The binder covers a mostly helical surface of the target, a tail assembly protein, where charged and polar side chains lie around a few nonpolar ones and short loops lead out of the helices. The binder is a nanobody (VHH), numbered sequentially along its chain. All structures and effects on binding described here are computed estimates, and none has been tested by experiment.

Target sequence: MTTNSPVVVTMKDIRACKMCSGGTRDFFRRHNMDWSKFLAEGLPEEQFIATGDAMAMQVVNKARERHGR

Starting nanobody: QVQLVESGGGSVQPGESLRLSCQASGRISNFVAMAWYRQAPGKQRELVARIYSSGSTIYGDSAWGRFTISRDNTRNTVYLQMTSLNVEDTAVYYCNGVRYRGGSYTEIDQYWGRGTQVTVSS

At the start, the nanobody's framework meets target Arg29, Arg30 and His31. CDR1 and CDR2 cover target Glu46, Ile49 and Ala50, with CDR2 also reaching Asn32, while CDR3 extends over target Gly52, Met57 and Arg64. Every replacement is made in the nanobody, on the best design so far, and compared with that design.

Problem: Tyr52 in CDR2 rests against target Glu46 and Ala50. What does Y52R do?

Solution: The replacement is computed to be unfavorable and is dropped. Arginine only grazes Glu46 and Gln47. Binder Arg50 gains a hydrogen bond to the target's Ala50 backbone, but binder Val32 loses target Ile49. A flat ring probably covers this helix better than a flexible charged chain, despite the nearby glutamate.

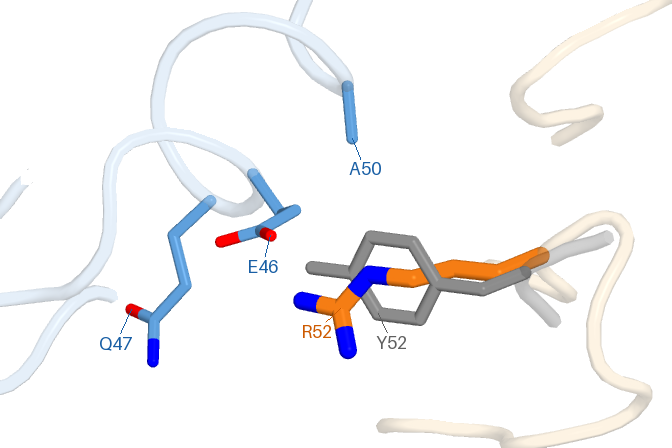
Y52R beside target Glu46, Gln47 and Ala50, with the old side chain gray, the new one orange and target residues blue. These views use one predicted model apiece and draw its polar contacts as dashes; the text goes by what most predictions agree on, which may be fewer bonds.

Problem: Gln110 in CDR3 lies against target Gly52. How does Q110Y fare?

Solution: The modelled interface deteriorates, so glutamine stays. Tyrosine touches Gly52 and Ile49 and hydrogen-bonds to the Ile49 backbone, but the nanobody shifts. Although CDR1 and CDR2 gain contacts, binder Val32 leaves Ile49 and framework Tyr37 loses target His31. The bulky ring seems to be accommodated at the expense of contacts elsewhere.

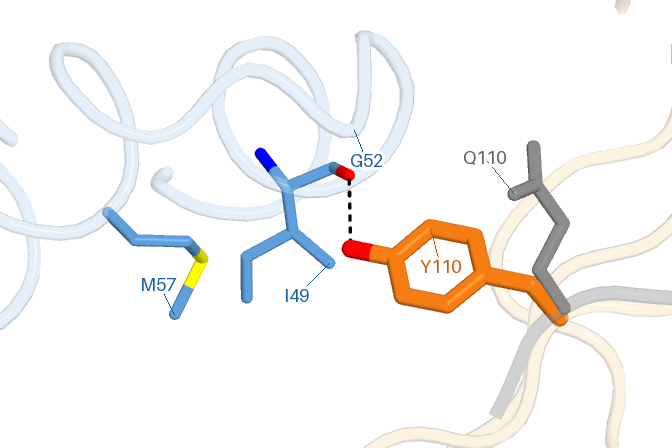
Q110Y near target Ile49, Gly52 and Met57, with the old binder laid onto the new pose.

Problem: Ile108 in CDR3 contacts target Gly52 and Met57. What follows from I108N?

Solution: A large loss is predicted, and the mutant is discarded. It has no reliable placement on the target, so its contacts cannot be described. A polar amide is probably a poor partner for the greasy methionine.

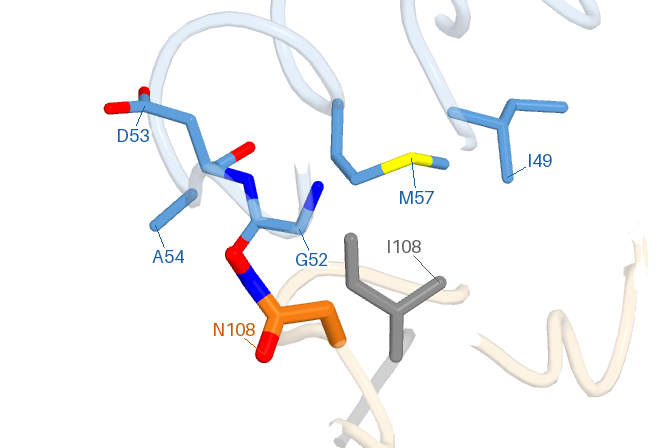
I108N with target Ile49, Gly52, Asp53, Ala54 and Met57.

Problem: In CDR3, Val98, Ile108 and Gln110 all touch target Gly52, Ile108 also touches Met57, and Gly103 makes no lasting contact. What is the effect of V98I/G103A/I108V/Q110H?

Solution: The set is expected to reduce affinity and is not kept. The mutant's position on the target is uncertain. Reshaping three neighbors of Gly52 may spoil a close fit, but no single replacement can be blamed.

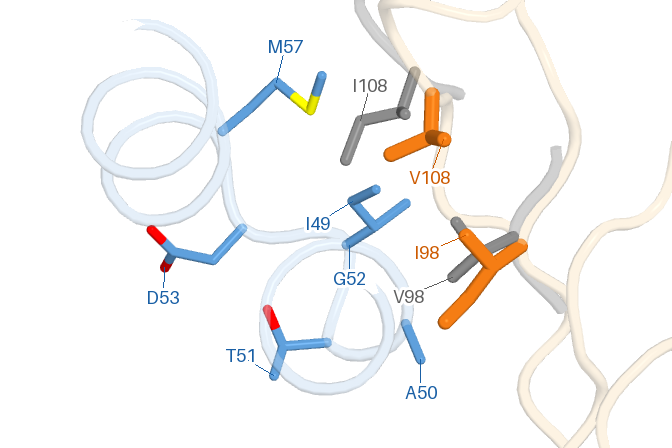
I108V and V98I near target Ile49, Gly52 and Met57, with the mutant laid onto the earlier design's pose.

Problem: Tyr100 in CDR3 hydrogen-bonds to target Arg64. What happens with Y100W?

Solution: This is computed to be strongly unfavorable, and tyrosine remains. No dependable binding geometry emerges. Tryptophan is aromatic too, but it is larger and lacks the hydroxyl that can accept a hydrogen bond from arginine, which may explain the loss.

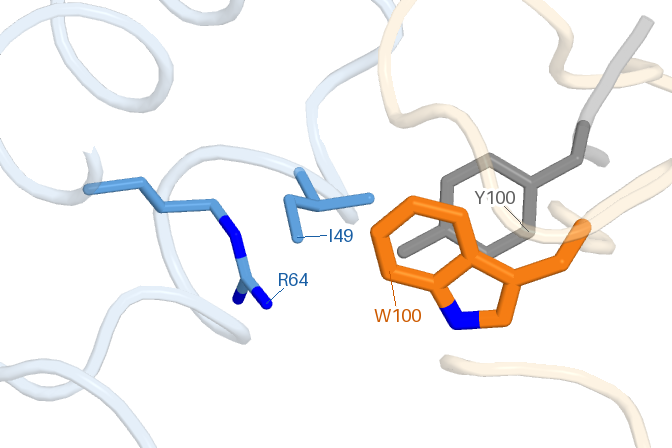
Y100W with target Ile49 and Arg64.

Problem: Binder Arg50 and Tyr52 in CDR2 both touch target Ala50, and Tyr52 also meets Glu46. In CDR3, Thr106 brushes target Met57, Asn61 and Arg64, and Ile108 contacts Gly52 and Met57. How does R50Y/Y52V/T106L/I108S compare?

Solution: The modelled interface deteriorates sharply, and all four are dropped. The mutant cannot be placed with confidence. Serine at 108 recalls the polar asparagine tried there, though the four effects cannot be separated.

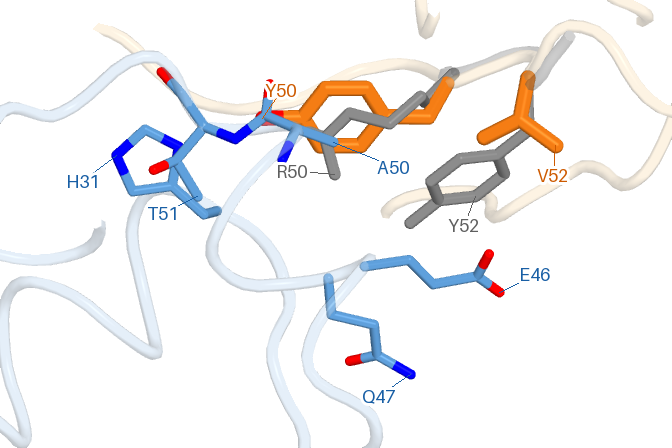
R50Y and Y52V near target His31, Glu46 and Ala50, with the mutant laid onto the earlier design's pose.

Problem: Arg50 in CDR2 lies against target Ala50. What does R50W bring?

Solution: It brings a large predicted loss and is rejected. With no trustworthy model of the complex, the cause is uncertain. Arginine's slender chain and hydrogen-bonding tip may fit against the helix in a way that a rigid double ring cannot.

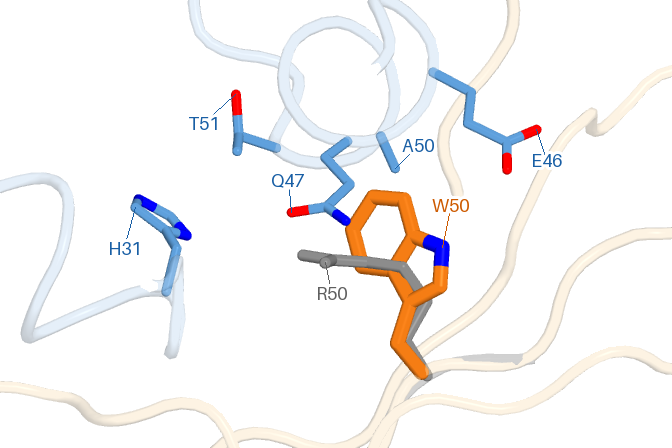
R50W near target His31, Ala50 and Thr51, with the mutant laid onto the earlier design's pose.

Problem: Ile108 in CDR3 sits against target Gly52 and Met57. What comes of I108L?

Solution: The replacement is expected to enhance affinity and is carried forward. Leucine keeps both contacts and adds target Ile49. It is as large and as nonpolar as isoleucine but branches farther from the backbone, which probably lets it span the patch more fully.

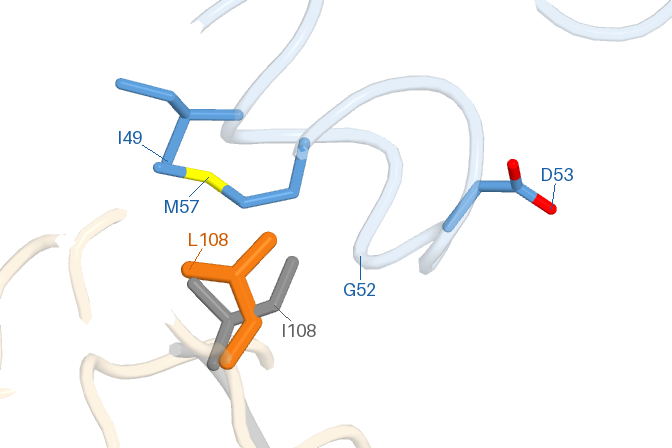
I108L with target Ile49, Gly52, Asp53 and Met57.

Problem: With Leu108 in place, Tyr52 in CDR2 still touches target Glu46 and Ala50. What does Y52R do in this setting?

Solution: A large loss is predicted, so tyrosine is retained. This time the nanobody has no well-defined position. Both arginine mutants suggest that the ring's packing matters more than a possible charge pair with Glu46.

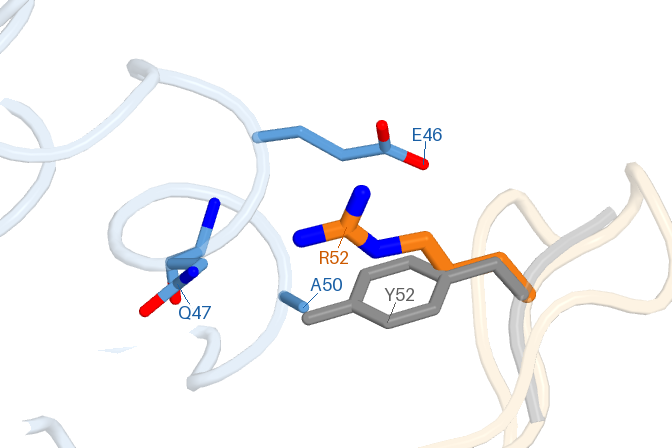
Y52R near target Glu46, Gln47 and Ala50, with the mutant laid onto the earlier design's pose.

Problem: Tyr100 in CDR3 now touches target Ile49 as well as hydrogen-bonding to Arg64. How does Y100I fare?

Solution: The mutant is computed to be highly unfavorable and is set aside. Its docking is unreliable. Isoleucine might suit Ile49, but like tryptophan it offers Arg64 no acceptor, so nonpolar surface alone appears insufficient here.

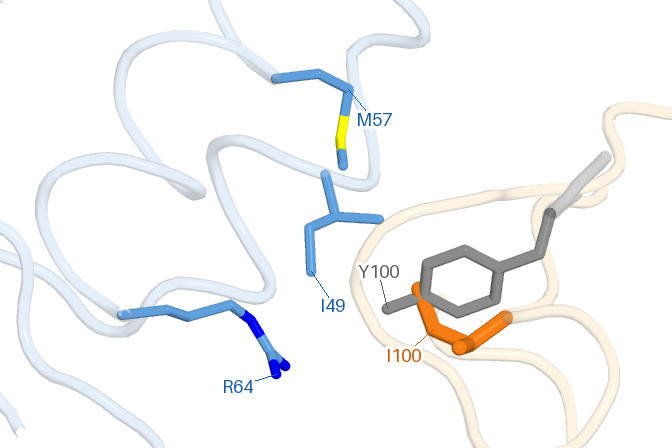
Y100I with target Ile49, Met57 and Arg64.

Problem: Tyr105 in CDR3 shares a backbone hydrogen bond with target Arg64. What is the effect of Y105W?

Solution: It is expected to reduce affinity greatly and is not adopted. No convincing arrangement of the complex is found. The known contact does not explain this, since a backbone bond could survive a change of side chain. The larger ring may disturb the loop.

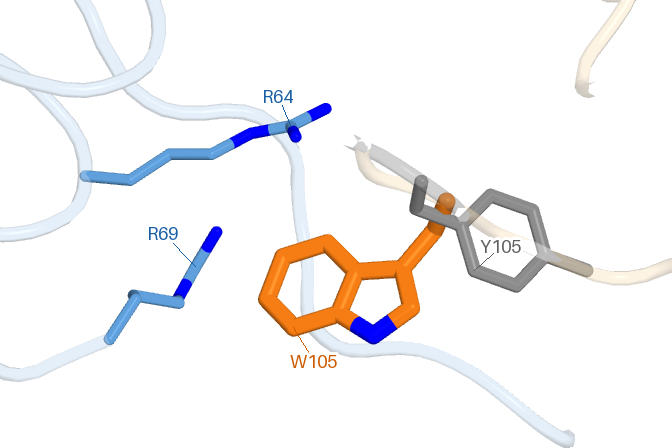
Y105W with target Arg64 and Arg69.

Problem: Ile58 in CDR2 has no consistent contact with the target. What follows from I58M?

Solution: The modelled interface improves, and Met58 joins Leu108 in the best design so far. Methionine reaches target Gln47, while binder Thr106 loses its packing against target Asn61. The longer, unbranched side chain probably bridges a gap that isoleucine could not.

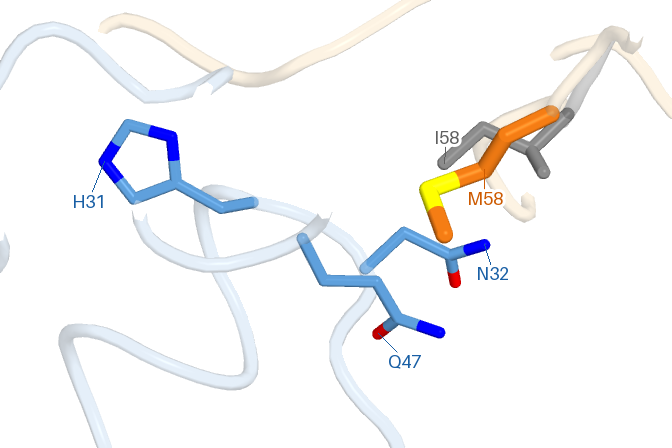
I58M with target His31, Asn32 and Gln47.

Problem: Binder Arg50 in CDR2 touches target Ala50. In CDR3, Tyr100 touches target Ile49 and bonds to Arg64, Tyr105 has a backbone bond with Arg64, and Leu108 covers Ile49, Gly52 and Met57. What does R50D/Y100R/Y105N/L108V do?

Solution: The result is a large predicted loss, and none of the four is kept. The mutant's placement is again uncertain. Arginine at 100 could repel Arg64, and valine shortens the reach at 108, but neither effect is isolated.

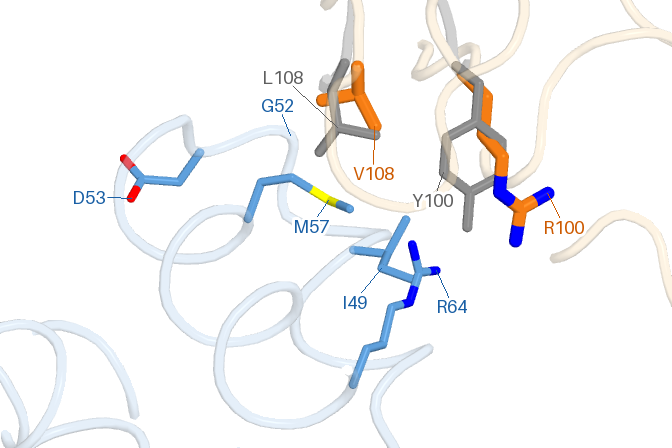
L108V and Y100R near target Ile49, Met57 and Arg64, with the mutant laid onto the earlier design's pose.

Problem: Thr106 in CDR3 has a backbone hydrogen bond with target Asn61. What happens with T106H?

Solution: Predicted affinity is essentially unchanged, so threonine stays. Histidine preserves the bond and lays its ring against Asn61. That added contact appears to be worth little by itself.

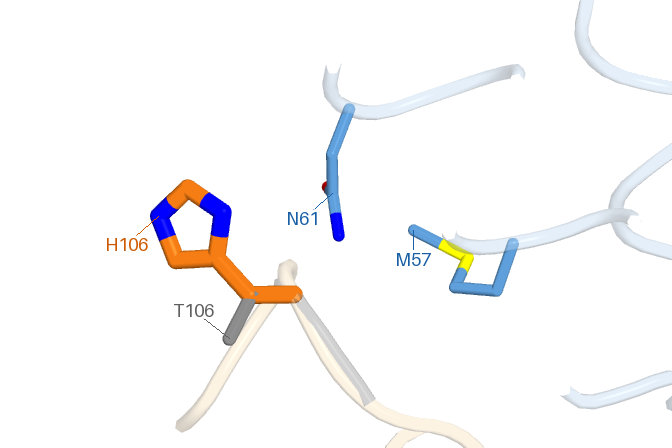
T106H with target Met57 and Asn61.

Problem: In CDR2, Tyr52 touches target Glu46 and Ala50, and Tyr59 has a backbone bond with target Asn32. In CDR3, Thr106 has one with target Asn61, and Gln110 now both touches target Gly52 and bonds to its backbone. How does Y52F/Y59V/T106H/Q110N compare?

Solution: The combination is computed to be favorable, and all four are carried forward. Phe52, Val59 and Asn110 preserve their predecessors' contacts. His106 keeps the backbone bond and adds packing and a second hydrogen bond with Asn61, while binder Arg50 gains a bond to the target's Ala50 backbone. The new bonds may help, but T106H alone was neutral, and no one replacement can take the credit.

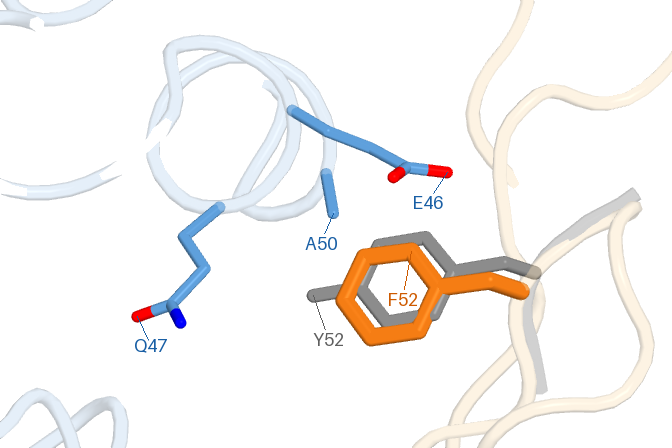
Y52F with target Glu46, Gln47 and Ala50.

Problem: Leu108 in CDR3 covers target Ile49, Gly52 and Met57. What comes of L108K?

Solution: A loss is predicted, and leucine remains. Lysine holds no steady contact with the target. Binder Tyr105 now meets Gly52 and Met57 and bonds to the Gly52 backbone, but the backbone bonds from Tyr105 to target Arg64 and from His106 to target Asn61 disappear. The charge probably avoids the nonpolar patch, and the loop rearranges.

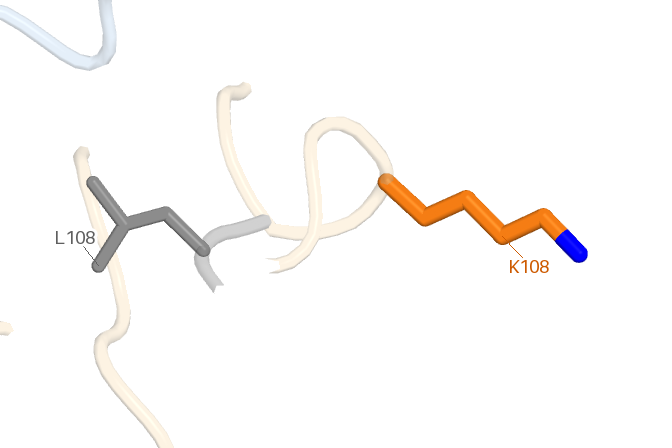
L108K, with the old binder laid onto the new pose and no target residue close enough to be drawn.

The best design overall carries Y52F/I58M/Y59V/T106H/I108L/Q110N. It has a confidently modelled interface and a large predicted gain over the start.

Final nanobody: QVQLVESGGGSVQPGESLRLSCQASGRISNFVAMAWYRQAPGKQRELVARIFSSGSTMVGDSAWGRFTISRDNTRNTVYLQMTSLNVEDTAVYYCNGVRYRGGSYHELDNYWGRGTQVTVSS

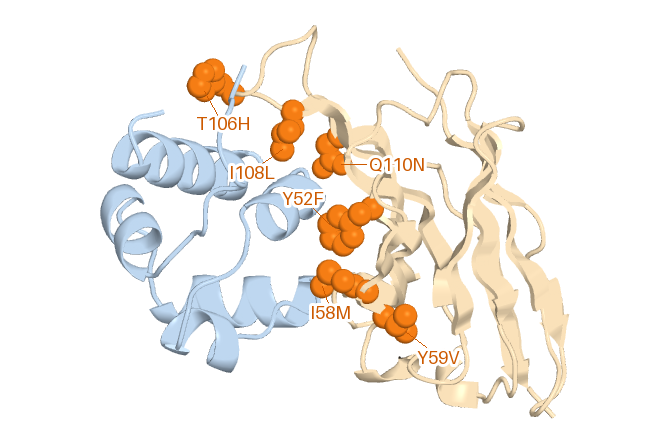
The final complex, with the target pale blue, the binder pale orange and side chains that differ from the start as orange spheres.

Against this target, the predictions favor a nonpolar side chain at binder position 108 to cover target Ile49, Gly52 and Met57. Leucine does best among those tried, while asparagine and lysine do poorly. They also favor keeping Tyr100 and Tyr105 beside target Arg64, and Arg50 against target Ala50. Tryptophan is to be avoided at all three, as is isoleucine at 100.

In CDR2, the models prefer a tyrosine or phenylalanine ring over arginine at 52, and the reach of methionine at 58, which finally touches target Asn32 and Gln47. Position 110 appears suited to an amide that bonds to the target's Gly52 backbone, rather than to a bulky tyrosine. Positions 59 and 106 tolerate some change while keeping their backbone bonds with target Asn32 and Asn61. Framework Tyr37, Gln44 and Leu47 were never varied, but they hold target Arg29, Arg30 and His31 in both the starting and final models, and replacements that pull them away are best avoided.